Side-chain chemistry of a minibinder against SarZ

This site on SarZ, an HTH-type transcriptional regulator from Bacillota, asks a binder to cover aromatic and aliphatic side chains spread over several helices while accommodating the acidic and basic groups beside them. The starting design is a helical minibinder of 93 residues. Nothing here is measured: the structures are computed, and every effect on binding is a judgment drawn from a prediction model's assessment of the interface.

Target sequence: MTSNDLNQMRKEMCYLFYITSKEVVNIFNKHLKELDISFPNYIVLLYIENERPIFIKTLCDELYLDSGTISPIIKRLEKKELIERIRTADDERRVKVRLTDKGLELKKKFARVSEEVIQQFNMKTEDSIEYLQILRTFAEKNIYSKNDEVKS

Starting binder sequence: SDDDEEAEDLKFMVAMPLAFPAAFMIQLLRKQGASDEEIIEGVFGVVVDMHALSGVPADSLLRTALRVLRRNGINISEEELRRLYRDYIKAQQ

Predicted starting complex, target first:
Amino acid sequence: MTSNDLNQMRKEMCYLFYITSKEVVNIFNKHLKELDISFPNYIVLLYIENERPIFIKTLCDELYLDSGTISPIIKRLEKKELIERIRTADDERRVKVRLTDKGLELKKKFARVSEEVIQQFNMKTEDSIEYLQILRTFAEKNIYSKNDEVKS
Amino acid sequence: SDDDEEAEDLKFMVAMPLAFPAAFMIQLLRKQGASDEEIIEGVFGVVVDMHALSGVPADSLLRTALRVLRRNGINISEEELRRLYRDYIKAQQ
């Protein structure tokens, strides 16, 4: 594979992932508007449980995001009373979060949101399953391999 | 403010679609026998492309790139990565 071929493949991959992610986000935001949360709020809430608090550091690791990106989202979710911070006596520099009762109630609506979003895609179900399997396999082998014990 | 939330959301939304092309470049270059330095430069190409597409500052994108590199066995400090990125950008000019 030549250097030109490699550059073209990289540019096309970046473009396709960027534009498809942007469209998925737009569709989700239409359905999340009635829940008064954004797509980033939604994704972060997927990884937070009511009964098992999670370190903010673990969220950063799971989502491939730095603390500068995650912390403002956590702050906004806390202001919305959807999550709460858990103080630990063991590590004053490490903060855990968990869902409030309000957050848990909101999260119960997420299955319907994801169903409505998927129905808006113009893809046959079998093609969507194949695409998901390709992405999952790639991520498991190349992106998530060091964190396979921490799954939401 | 609303403007702050939009900027935070944009960083979130670009960081996620950066990780997959970055990991793809790492795997492809390894199969070709590339050195760690050559692999890092391949990932810098992803950072440049995502910056151009999104307008998100490279500084923010490099933090995501660093996580992907480390998860793929390339242990480099943030300071060294940023120094190499500056050299990479100079060489492109």

All substitutions are in the binder. Each mutant is made from and compared with the running best, initially the starting design.

R71N gives a poorer predicted binder. The arginine, on helix 3, forms a salt bridge and a backbone hydrogen bond with target D61 and lies against target Y64. The shorter, neutral asparagine only brushes target K146 and N147, and some helix 1 contacts also disappear, so the cost may extend beyond the lost charge pair.

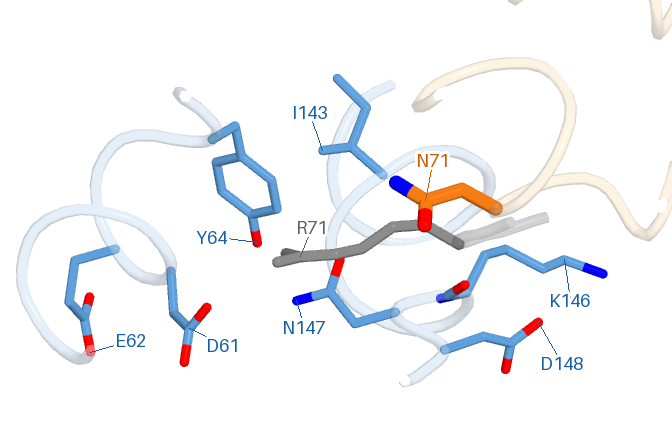
R71N is shown near target D61, Y64, K146 and N147, with the old side chain gray, the new one orange and target residues blue. Throughout, dashed lines are the polar contacts of just the one model drawn; a bond that most other predictions lack is treated as absent in the text.

E8R, F20V and V46A together make a far poorer predicted binder, which cannot be placed reliably on the target. Originally, binder E8 pairs with target R76, binder F20 sits among target M13, F17, L135, F138 and I143, and binder V46 meets target R10 and C14. Charge repulsion and lost hydrophobic bulk are plausible causes that this mutant cannot separate.

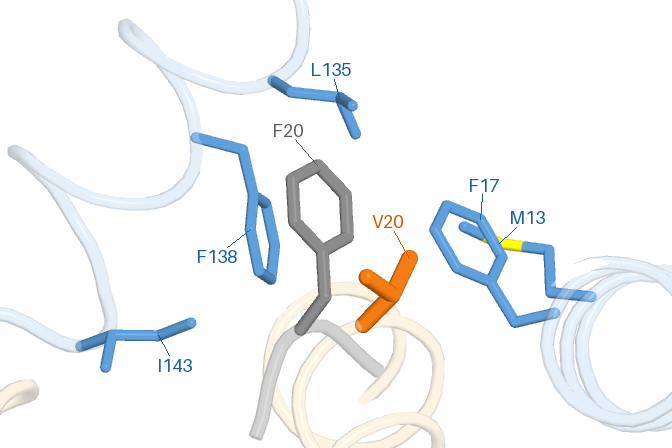
F20V is shown with target M13, F17, L135, F138 and I143.

With D4Y, the design is a poorer predicted binder. Neither side chain holds a lasting target contact from this spot early in helix 1. The salt bridges from binder E8 to target R76 and binder R71 to target D61 vanish, but the local contacts do not explain why.

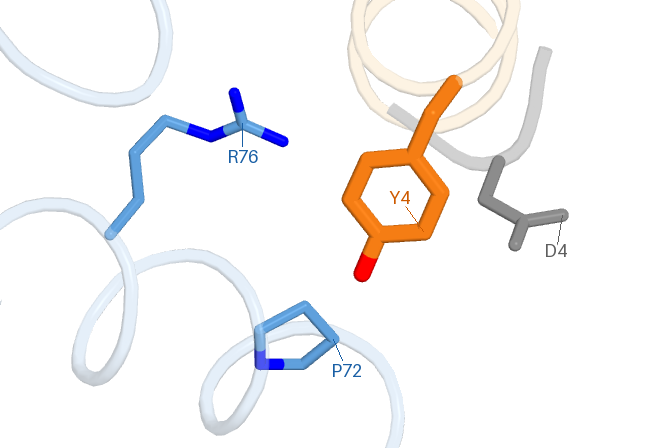
D4Y is shown with target P72 and R76.

F20D also yields a poorer predicted binder. Of the hydrophobic cluster around the phenylalanine, aspartate retains only target F17, and nearby binder P17 and P21 lose touch with target F17 and C14, respectively. A small carboxylate probably covers too little of this surface and is costly to remove from water.

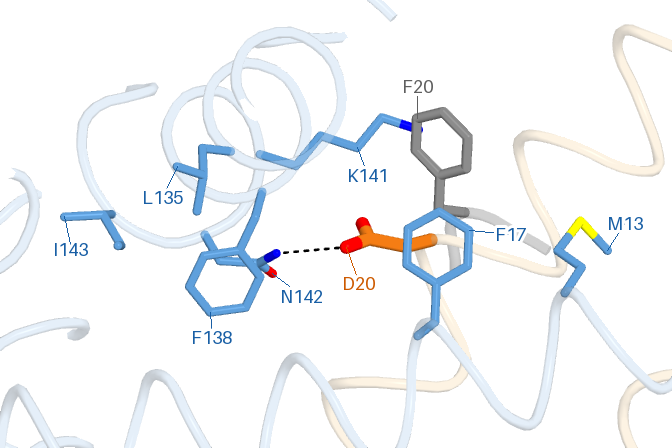
F20D is shown among target M13, F17, L135, F138 and I143.

One helical turn along, F24E leaves predicted binding about the same. Glutamate keeps the ring's contacts with target M13 and F138 but gives up target M9. Its methylene groups may supply enough nonpolar surface here.

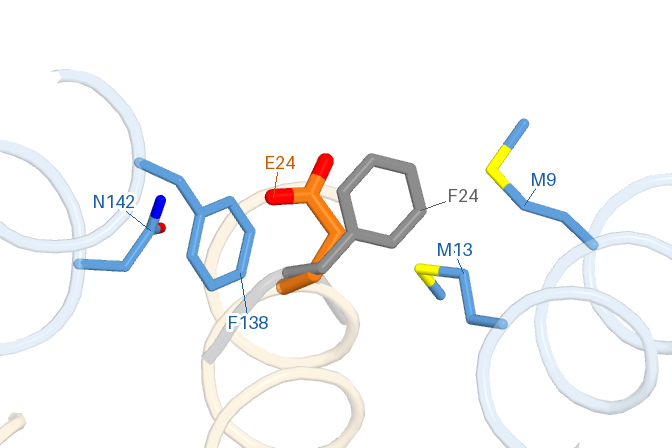
F24E is shown beside target M9, M13 and F138.

Combining K11L, S60L and R71G produces a far poorer predicted binder with no dependable bound arrangement. Beforehand, binder K11 only grazes target T69, and binder S60 has no regular partner. Glycine removes the side chain that engages target D61 and Y64 and may loosen helix 3, although the new leucines could share the blame.

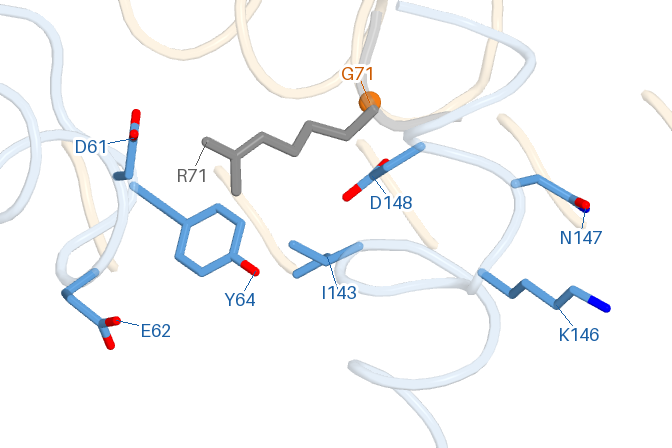
R71G is shown near target D61, E62 and Y64.

The mutant carrying E8W, V46Q and S54W is likewise a far poorer predicted binder, and its position on the target is unresolved. It removes the acid facing target R76, puts a polar amide where valine meets target R10 and C14, and replaces a small serine beside target Y18 with a large ring. Lost charge pairing, buried polarity or crowding could each contribute.

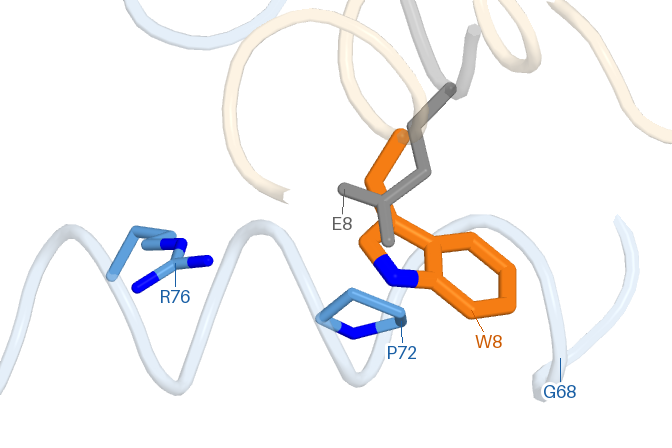
E8W is shown with target G68, P72 and R76.

D49E makes essentially no difference to predicted binding. On helix 2, aspartate forms salt bridges with target R10 and K11. Glutamate keeps the former and still touches target K11 and C14, suggesting that either acid suits this basic patch.

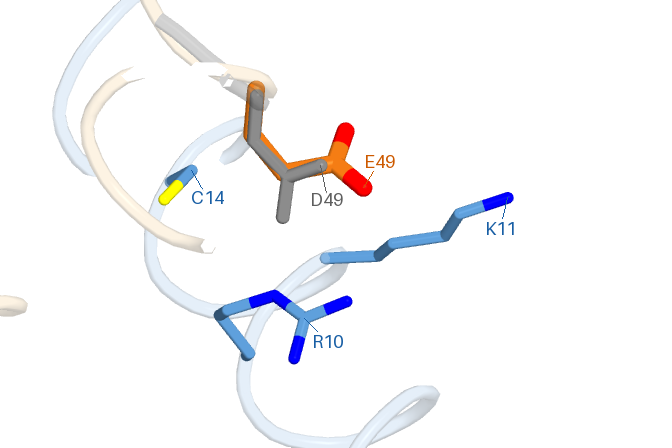
D49E is shown beside target R10, K11 and C14.

F24W is about as good a predicted binder as the running best, still the starting design. Tryptophan meets target M9, M13 and F138 just as phenylalanine does, and binder L28 picks up target M1. The larger ring apparently fits without adding much.

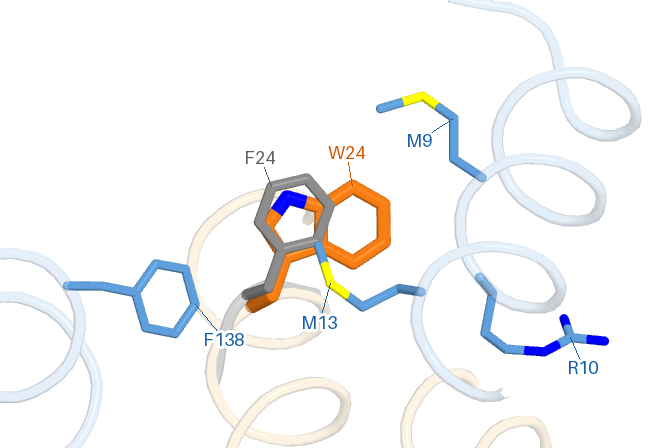
F24W is shown with target M9, R10, M13 and F138.

R67F gives a better predicted binder and becomes the running best. The helix 3 arginine lies along target C60, Y64 and L65, pairs with target D61 and hydrogen-bonds to the backbone of target L65. Phenylalanine gives up those polar links and rests against target Y64, L65 and D66. Binder T64 and N72 gain hydrogen bonds to target D66 and Y64, respectively, and binder F12 reaches target I70, while binder R63 loses its packing against target D66. A flat, nonpolar ring may seat better on this loop than a flexible cation.

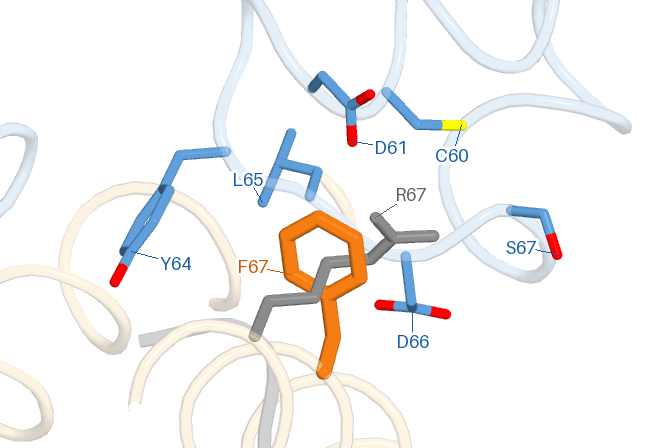
R67F is shown with target D61, Y64, L65 and D66.

Adding E5N, D9E and A15P makes a far poorer predicted binder. Binder positions 5 and 9 both lose salt bridges to target R76, though the asparagine hydrogen-bonds to it, and the longer acid switches its hydrogen bond from target S38 to N29. Proline loses alanine's faint contact with target L65 and T69, and binder F12 trades target V44 and I70 for F39. Weaker charge pairing or a proline distortion of helix 1 could be responsible.

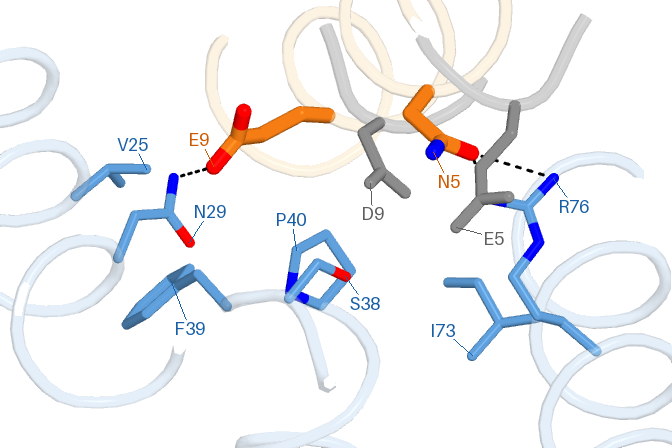
D9E and E5N are shown with target N29, S38, P40 and R76.

With E8D, A19K and D59E, the design is a better predicted binder, and all three are carried forward. The shorter acid at position 8 still meets target P72 and R76, while position 59 remains off the interface. Where alanine touches only target Y64, lysine adds target L65 and a hydrogen bond to the backbone of target L63. Elsewhere, binder E5 and R71 gain salt bridges to target K80 and D148, respectively, as binder V68 and N72 release target Y64. Lysine's reach is an appealing explanation, but its effect is not isolated.

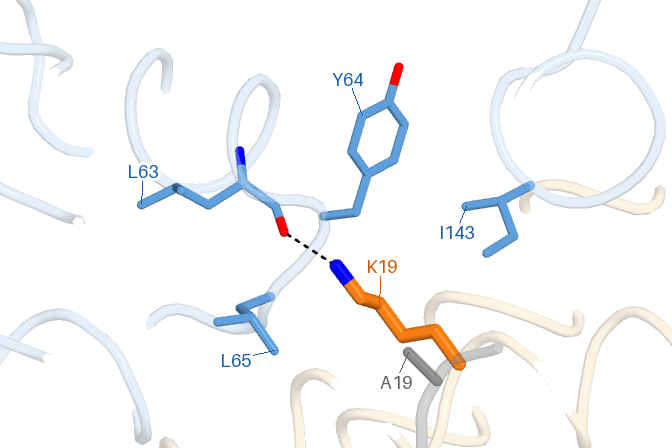
A19K is shown beside target L63, Y64, L65 and I143.

R71K leaves predicted binding roughly level and is not kept. Arginine here pairs with target D61 and D148 and touches target Y64, whereas lysine finds no stable partner. These contacts therefore seem dispensable in this background, and the contrast with R71N may reflect the retained charge or the intervening substitutions.

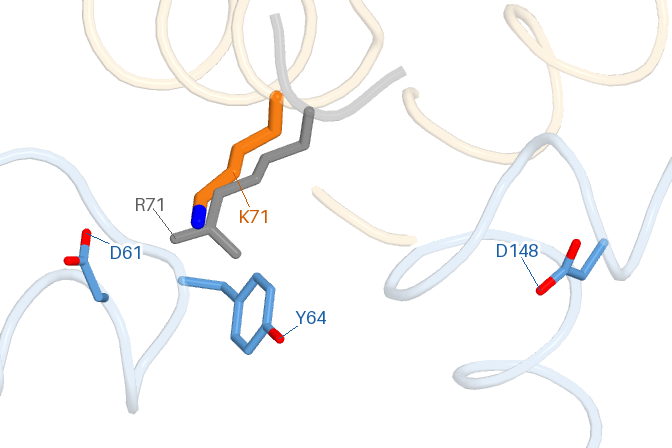
R71K is shown with target D61, Y64 and D148.

E5P, Q32A and T64I result in a far poorer predicted binder. Proline stays against target R76 but cannot keep the salt bridge to target K80, alanine drops a marginal contact with target M1 and L6, and isoleucine lacks the hydroxyl to hydrogen-bond with target D66. The lost polar links may matter, though their shares are unknown.

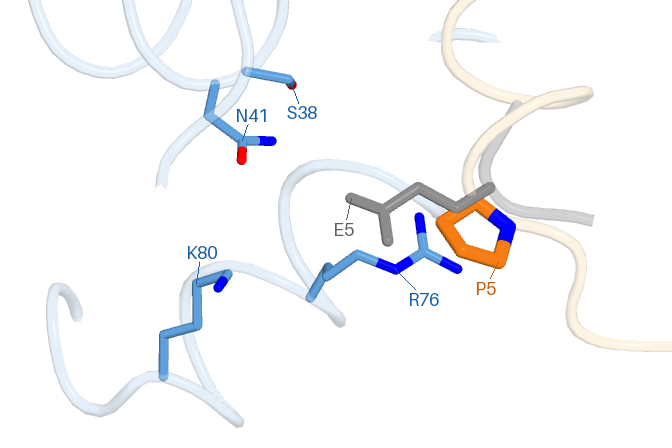
E5P is shown near target R76 and K80.

M13E is a better predicted binder and takes over as the running best. Glutamate on helix 1 touches target V25 and P40, as methionine does, and the backbone of binder L53 gains a hydrogen bond to target Y18. No new salt bridge appears, and the unchanged local partners leave the gain largely unexplained.

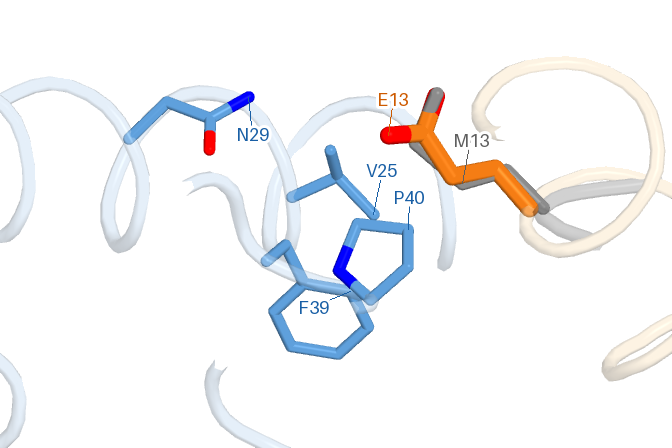
M13E is shown with target V25, N29, F39 and P40.

A15M makes the design a poorer predicted binder. Methionine settles against target T69, which alanine only skims, while target L65 exchanges binder K19 for binder M16. The added bulk may shift helix 1 against the loop, so fuller contact at one position need not help overall.

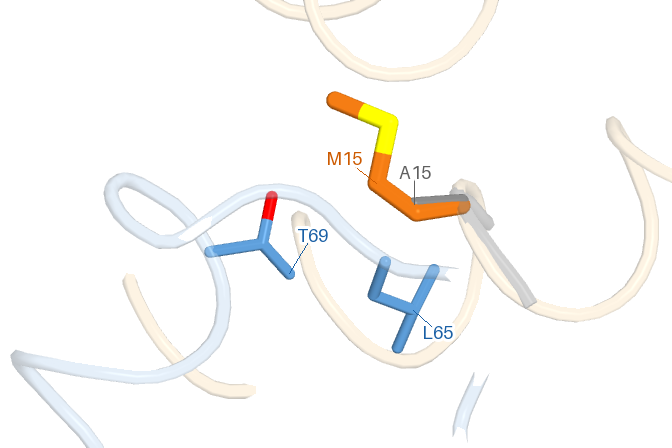
A15M is shown beside target L65 and T69.

P17V is neither a better nor a poorer predicted binder, and proline stays. Both residues contact target F17 and S21, suggesting that a compact nonpolar side chain suffices. Gains elsewhere, including binder A23 against target F138, may offset losses such as the hydrogen bond from binder L53 to target Y18.

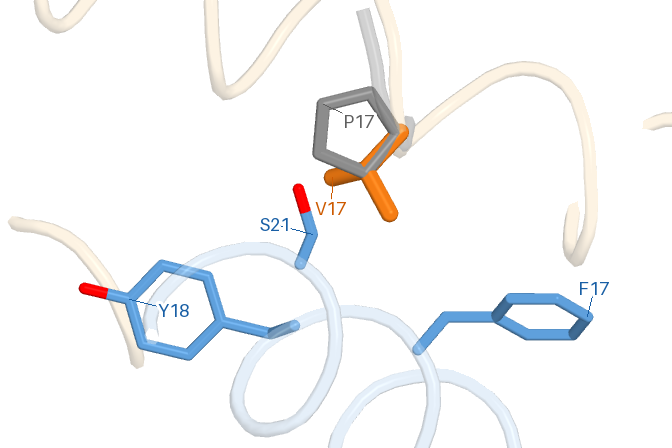
P17V is shown with target F17, Y18 and S21.

Together, Q32R, V46I and M50L give a far poorer predicted binder. Arginine turns a glancing contact with target M1 into a hydrogen bond to its backbone, and isoleucine keeps valine's partners, target R10 and C14. Leucine, however, scarcely reaches target C14 and Y18, which methionine covers, and binder R30 comes close to the similarly charged target K146. Looser helix 2 packing and repulsion are both possible causes, with no single substitution isolated.

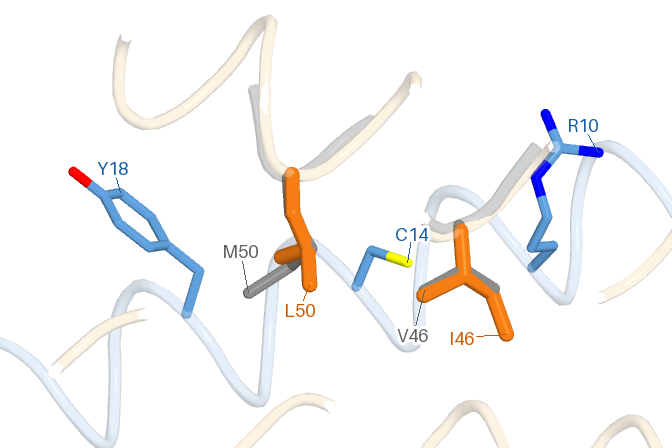
V46I and M50L are shown with target R10, C14 and Y18.

The overall best design carries E8D, M13E, A19K, D59E and R67F, and is a far better predicted binder than the start.

Final binder sequence: SDDDEEADDLKFEVAMPLKFPAAFMIQLLRKQGASDEEIIEGVFGVVVDMHALSGVPAESLLRTALFVLRRNGINISEEELRRLYRDYIKAQQ

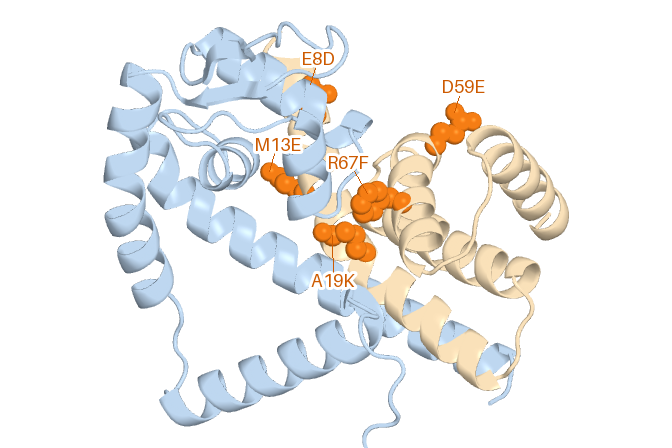
The final complex is shown with the target pale blue, the binder pale orange and the side chains that differ from the start as orange spheres.

The predictions favor a hydrophobic face on helix 1, with binder F12 nestled among target P40, I43, V44, L65, I70 and I73, and binder F20 against target F17, F138 and I143. Binder position 17 accepts proline or valine, position 24 accepts phenylalanine, tryptophan or glutamate, and position 13 prefers glutamate to methionine. On helix 2, nonpolar binder V46, M50 and L53 cover the surface around target C14 and Y18, though none is tested alone.

Around this core, the favored design sets acids at binder positions 5 and 8 toward target K80 and R76, and at position 49 toward target R10 and K11. For the loop around target Y64, the predictions prefer phenylalanine to arginine at binder position 67, with less direct support for lysine at 19 and a hydrogen-bonding threonine at 64. They disfavor aspartate at binder position 20, methionine at 15 and, in the starting background, tyrosine at 4 and asparagine at 71. New prolines in helix 1 and removal of its acids at positions 5 and 8 also look risky, although that evidence comes only from combined substitutions.